# Fitting a nanobody to the sulfur reduction protein DsrE

This site on DsrE from Nitrospirota poses a mixed chemical problem. Greasy side chains lie beside acidic ones and exposed backbone, so a binder must cover nonpolar surface without stranding polar groups away from water.

The target sequence: MKTLFLISSAPDTTEFRTAYRTAREMHADVCLLQSAVYASRGLDDKGLFVMSDDMHLRGIGNEETTATVIDYNRLVDMLTEADKVIGIF

The starting nanobody: QVQLQESGGGLVQAGGSLRLSCAASGSSIINAVVGWYRQAPGKQREFVAISKQEIPLYAGSVKGRFTISRDNAKNTVYLQMNSLEPEDTAVYYCNVKSRPGDYWGQGTQVTVSA

The predicted pose of the binder on its target:
């Protein structure tokens, strides 16, 4: 069973911390959107993805993260492949 | 195998509303990624809204004005478009994507006049 977490909450929120910890414990992939993309600077975990558009709007360069930078086409592919999707907005 | 029939497009004045529908036949959409895309003349097709398992995502330019929804029992996807602007003028396409296939409607024209 493949689970994908979509997290848009800012990294300093309880929502973000709880969701990210749960995803790590489940070995689920995580895609960071909107304010959550600020966390991409501080995380070096496998299965971490970050939306390019949200990074660029916030001035975060691709070199500032080891996460896989993706666009909406790739996100749709990941959503298609996932058995479960969990959204934290 | 999956056929998509779009409806609800038309001409509307700025500030108005339209509701697009996309009826799917041939396979259930319950586990699919469903979405709406649009293409204005001379531009590339762009993302508008998608939904998987009741989780919606929107392009920044339409967030707060557009709402994607689905009725799994009717096998139908909707796009409620409010506060329409001339820049929303485009052909709108329904998309249903699942592991075996990627299906597109023929498109419905939405024209927003000033």

All structures and binding effects here are computed predictions, not measurements. Numbering runs sequentially along each chain, not by an antibody scheme, and every mutation is in the binder.

## Candidate 1

Pro56 to Gln changes a CDR2 residue that grazes target Phe89. Lys97 to Gln, in CDR3, replaces a lysine that pairs with target Asp77 and rests on Thr80.

With both applied, binding is predicted to be enhanced, and this becomes the running best. Gln56 makes no lasting contact, while Gln97 hydrogen-bonds to target Asp77 and Thr80 and lies against Val76. The neutral amide may suit this helix better than a charge does.

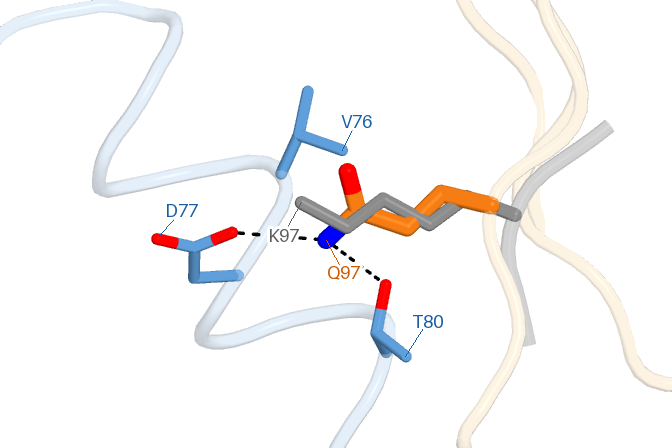
Lys97 to Gln beside target Val76, Asp77 and Thr80, with the old side chain gray, the new one orange and the target's residues blue. The close-ups each come from a single predicted structure, whose polar contacts are dashed; the discussion ignores those that don't recur across predictions.

## Candidate 2

Leu57 to Phe enlarges a CDR2 residue touching target Leu33 and Phe89. Pro100 to Arg changes a CDR3 position with no stable contact.

If these are applied, modelled binding goes down, so neither is kept. Phe57 additionally reaches target Leu6 and Arg100 stays uninvolved, so the contacts do not explain the loss.

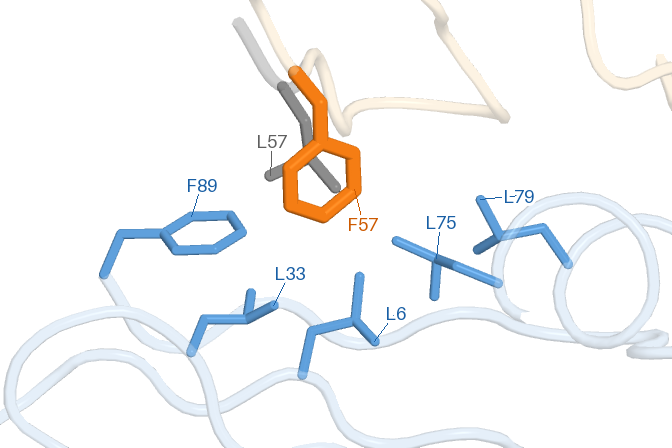
Leu57 to Phe among target Leu6, Leu33 and Phe89.

## Candidate 3

Lys52 to Asn shortens a CDR2 residue that hydrogen-bonds to the backbone of target Leu79 and Ala82. Ser98 to Gln enlarges a CDR3 residue brushing target Thr80.

Predicted affinity is far lower than the running best's, and no reliable binding geometry emerges. Asparagine may be too short to reach that backbone, though Gln98 could share the blame.

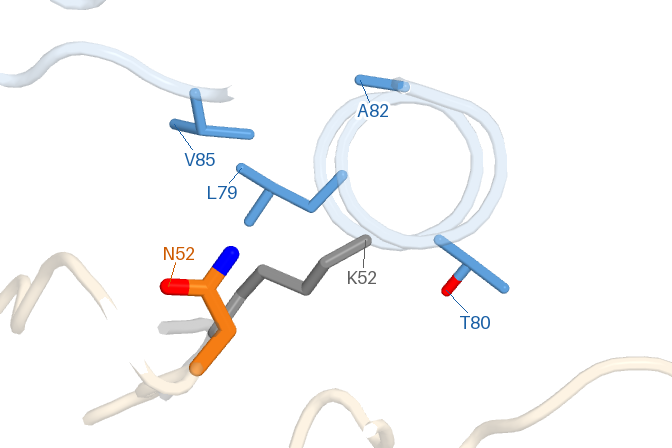
Lys52 to Asn near target Leu79 and Ala82.

## Candidate 4

Val33 to Lys puts a charge where CDR1 meets target Val76, Leu79 and Thr80. Lys52 to Ile replaces the lysine bonded to the target backbone.

In this binder, the pair sharply reduces predicted binding and is dropped. The complex cannot be placed with confidence. Plausibly, one mutation buries a charge while the other removes hydrogen bonds.

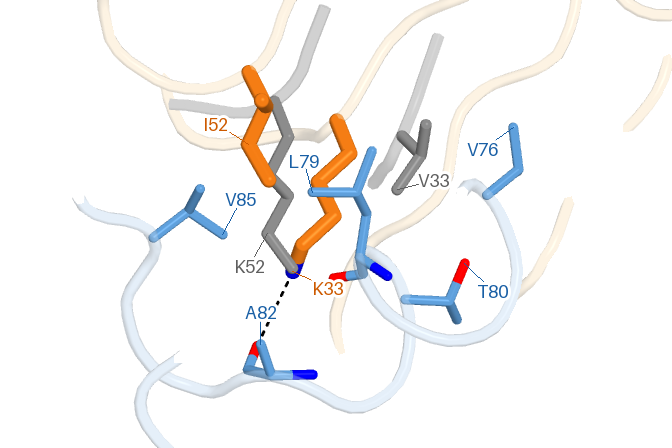
Val33 to Lys and Lys52 to Ile near target Val76, Leu79 and Ala82.

## Candidate 5

Ile50 to Leu alters a CDR2 contact with target Val76, and Leu57 to Pro alters the packing against target Leu33 and Phe89. Arg99 to Lys changes CDR3's salt bridge to target Glu81.

As far as modelled binding goes, the set is highly detrimental. Leu50 and Lys99 keep their partners, but Pro57 only skims the nonpolar patch, a likely cause. Binder Gln97 also loses its bond to target Thr80.

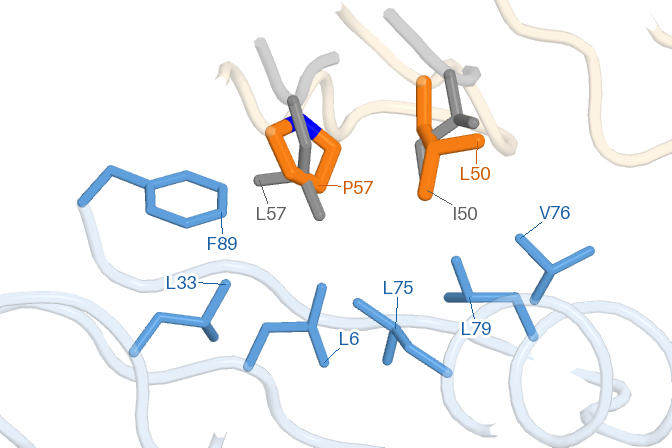
Leu57 to Pro and Ile50 to Leu near target Leu33, Val76 and Phe89.

## Candidate 6

Gln53 to Gly strips a CDR2 residue bonded to the backbone of target Asp83 and Val85. Gln97 to Arg replaces the amide bonded to target Asp77 and Thr80.

The variant shows poorer predicted binding. Gly53 loses steady contact, and Arg97 forms a salt bridge with target Asp77 but no hydrogen bond to Thr80. Either loss could matter.

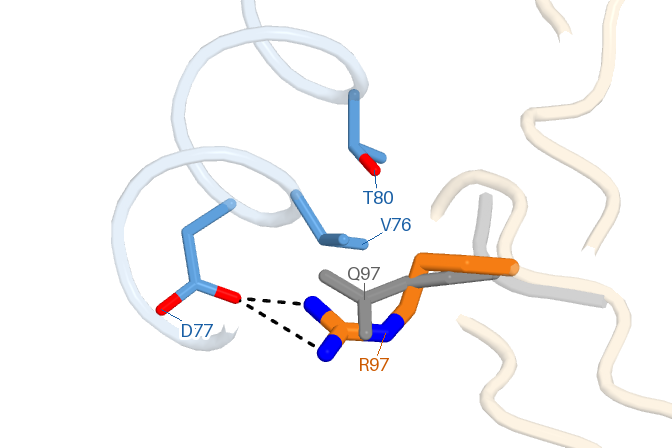
Gln97 to Arg beside target Val76, Asp77 and Thr80.

## Candidate 7

Ile55 to Asn puts a polar group where CDR2 covers target Val85 and Phe89. Ser98 to Ala trims the residue grazing target Thr80.

With these applied, binding is expected to be reduced. Asn55 keeps its neighbors and bonds to the backbone of target Val85 and Gly87, while binder Gln97 loses its bond to target Thr80. The new bonds may not repay the cost of pulling an amide out of water.

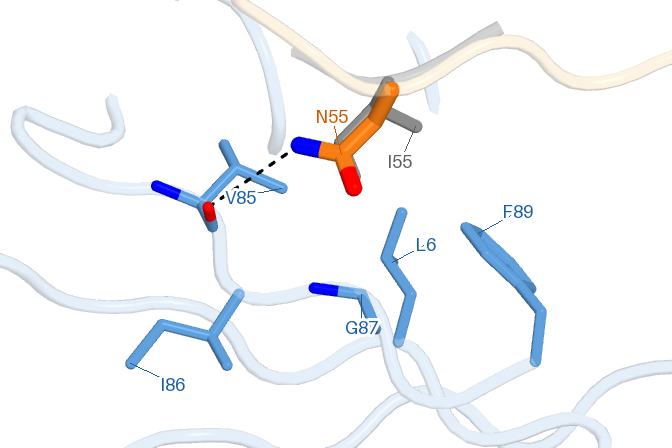
Ile55 to Asn near target Val85, Gly87 and Phe89.

## Candidate 8

Ile55 to Val shrinks the side chain on target Val85 and Phe89. Arg99 to Lys changes the partner of target Glu81, and Pro100 to Arg alters a noncontacting position.

If all three are applied, computed binding goes up, giving a new running best. Val55 keeps both contacts, Lys99 leans on target Glu81 and pairs with Asp83, and Arg100 stays free. A snugger fit or extra positive charge near these acids may help, but no mutation is isolated.

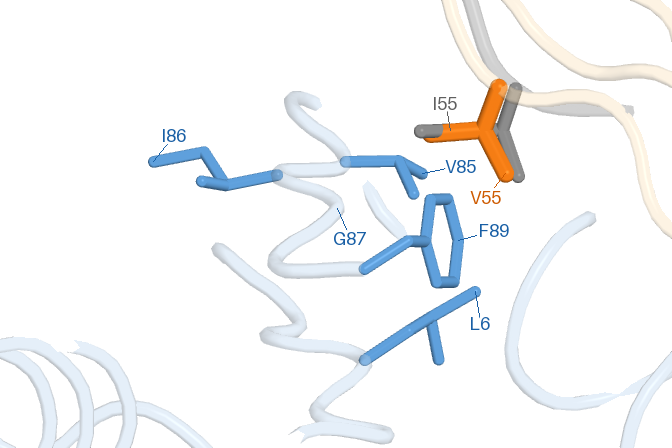
Ile55 to Val near target Val85 and Phe89.

## Candidate 9

Ile50 to Asn makes the residue against target Val76 polar. Ser98 to Pro stiffens the loop beside target Thr80.

Predicted affinity is far lower than the running best's. Asn50 only brushes target Val76 and Leu79, and Pro98 still grazes Thr80. Lost nonpolar packing and a distorted CDR3 are both plausible causes.

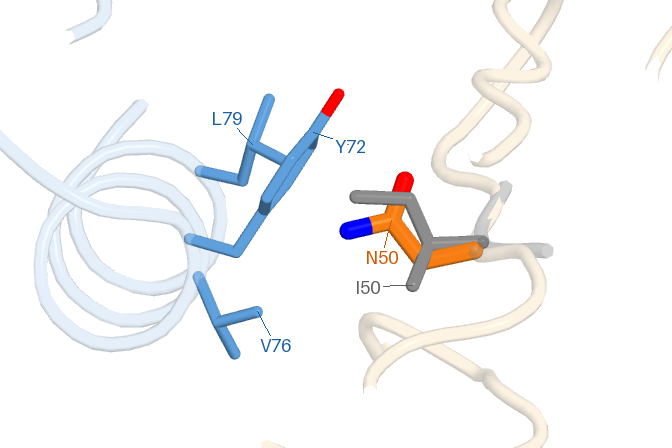
Ile50 to Asn near target Tyr72, Val76 and Leu79.

## Candidate 10

Leu57 to Phe revisits the contact with target Leu33 and Phe89. It comes with Tyr58 to His, which changes a light contact with target Tyr72, and Asp102 to Asn at a noncontacting CDR3 position.

In this binder, the trio boosts predicted binding and becomes the running best. Phe57 adds target Gln34 and Tyr72 to its contacts, and the His58 backbone bonds to Gln34. Binder Ile50 shifts from target Val76 to Leu75, and binder Lys99 loses its salt bridge. Since Phe57 also appears in candidate 2, any benefit from the ring probably depends on its neighbors.

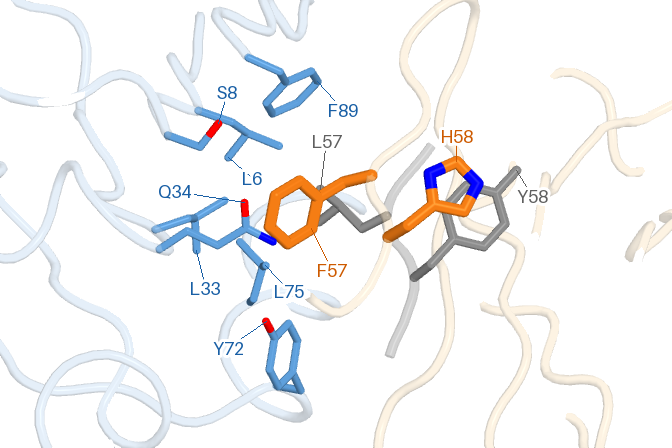
Leu57 to Phe and Tyr58 to His near target Leu33, Gln34, Tyr72 and Phe89.

## Candidate 11

Val33 to Ile adds bulk against target Val76, Leu79 and Thr80. Ser98 to Gly removes a side chain near Thr80.

For modelled binding, the pair is severely detrimental, leaving no dependable arrangement of the complex. Crowding at the helix or a floppier CDR3 could be responsible.

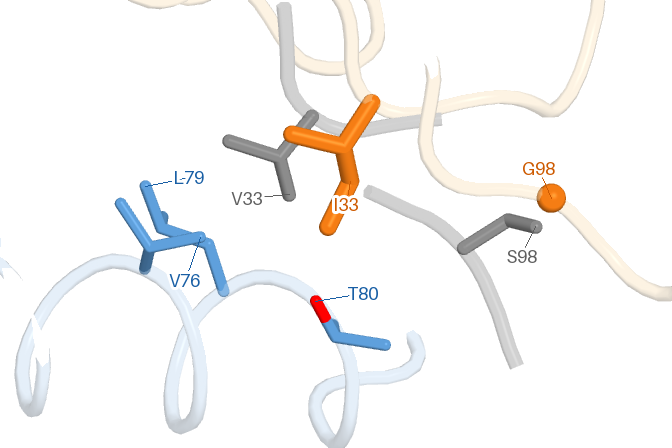
Val33 to Ile and Ser98 to Gly near target Val76, Leu79 and Thr80.

## Candidate 12

Ile50 to Val shortens the residue on target Leu75 and Leu79, and Lys52 to Gly removes the link to the target backbone. Ser98 to Asp puts an acid beside target Thr80.

This variant shows much poorer predicted binding, and its placement is uncertain. Losing the lysine is one suspect, and repulsion from the acidic target helix is another.

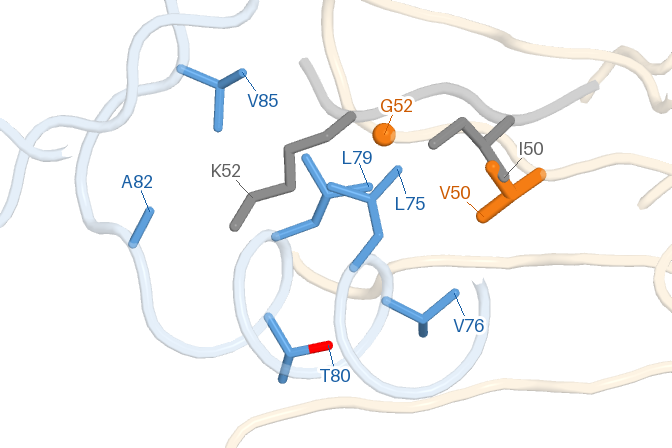
Lys52 to Gly and Ile50 to Val near target Leu75, Leu79 and Ala82.

## Candidate 13

Lys52 to Leu replaces the partner of target Leu79 and Ala82. Phe57 to Leu removes the ring touching target Gln34 and Tyr72, and Gln97 to Arg changes the partner of target Asp77 and Thr80.

With these applied, predicted binding is greatly reduced. Leu52 touches target Leu79 and Val85, Leu57 covers less, and Arg97 pairs with target Asp77. Binder positions 52 and 53 both lose their bonds to the target backbone, which packing apparently cannot replace.

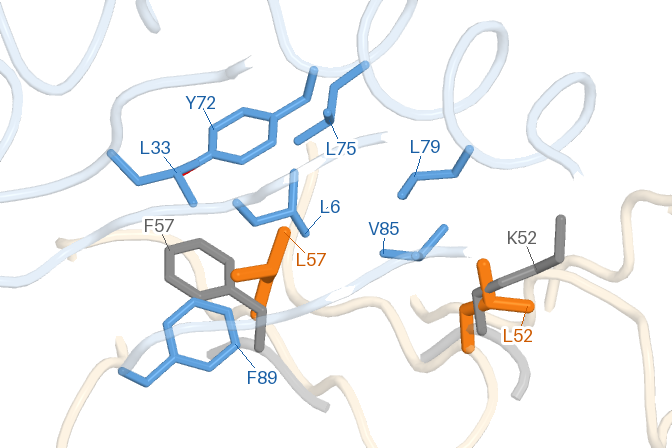
Phe57 to Leu and Lys52 to Leu near target Leu33, Leu79, Val85 and Phe89.

## Candidate 14

Glu54 to Asn changes a noncontacting CDR2 residue, and Lys99 to Pro replaces the side chain resting on target Glu81.

If both are applied, computed binding stays roughly flat, and the running best stands. Pro99 settles against target Thr80, while binder Gln53 loses its bond to target Val85. A positive charge at position 99 seems dispensable.

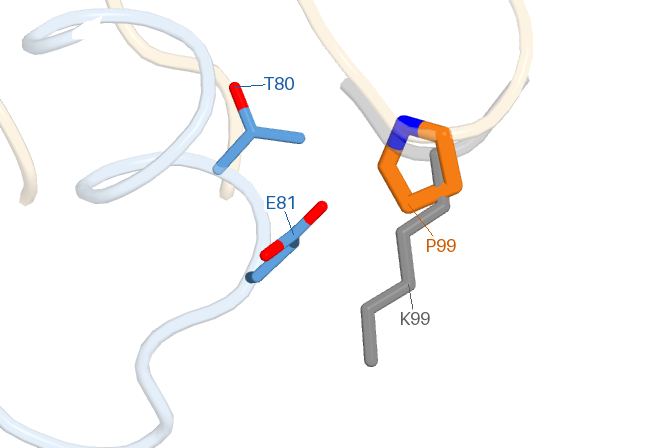
Lys99 to Pro beside target Thr80 and Glu81.

## Candidate 15

Gln53 to Asn shortens the residue bonded to target Asp83 and Val85. Val55 to Ile enlarges the one on target Val85 and Phe89, and Phe57 to Leu again removes the ring.

Predicted affinity is lower than the running best's. Asn53 disengages, Ile55 keeps only target Phe89, and Leu57 keeps only target Leu33. Binder His58 loses its hydrogen bond too, suggesting that CDR2 sits less closely overall.

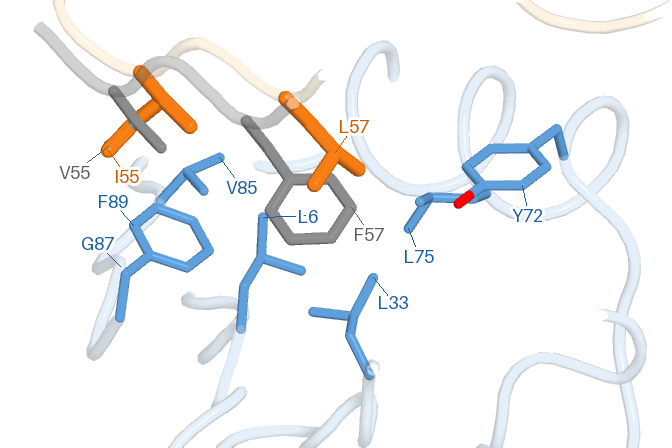
Phe57 to Leu and Val55 to Ile near target Leu33, Val85 and Phe89.

## Candidate 16

Phe57 to Ile replaces the ring spanning target Leu33, Gln34, Tyr72 and Phe89. Gln97 to Asn shortens the amide bonded to target Asp77 and Thr80.

As far as predicted binding goes, the pair is detrimental. Ile57 touches only target Leu6 and Leu33, Asn97 no longer bonds to target Asp77, and binder His58 loses its bond. Shorter reach probably outweighs the polar contacts gained by binder Lys63 and Lys99.

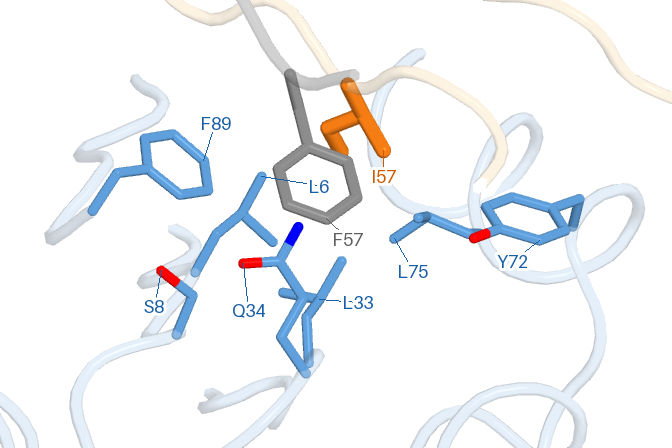
Phe57 to Ile near target Leu6, Leu33, Gln34 and Tyr72.

## What the predictions favor

The overall best is candidate 10, which also carries the mutations of candidates 1 and 8. It is predicted to bind far better than the start, with a confidently modelled interface.

Its sequence: QVQLQESGGGLVQAGGSLRLSCAASGSSIINAVVGWYRQAPGKQREFVAISKQEVQFHAGSVKGRFTISRDNAKNTVYLQMNSLEPEDTAVYYCNVQSKRGNYWGQGTQVTVSA

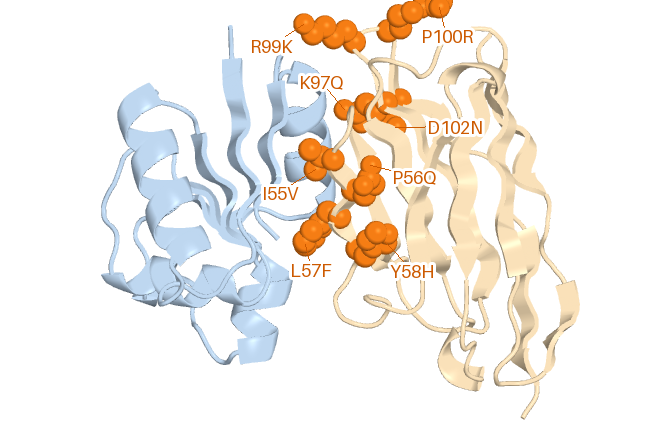
The final complex, with the target pale blue, the binder pale orange and side chains that differ from the start as orange spheres.

Mutations always come in groups here, so preferences at single positions are inferences. The predictions favor long hydrogen-bond donors in the binder: Lys52 and Gln53 for the target backbone, and Gln97 for target Asp77 and Thr80. They also favor closely sized nonpolar residues, with binder Val33, Phe47 and Ile50 along the target helix, Val55 on the strand, and Phe57, accompanied by His58, over target Leu33 and Phe89.

Binder positions 54 and 99 look more tolerant. The changes to avoid are replacing Lys52, shortening Gln53 or Gln97, enlarging Val33, and making positions 50 or 55 polar. Ser98 is also best left alone: despite its faint contact, every candidate that changes it is predicted to bind worse.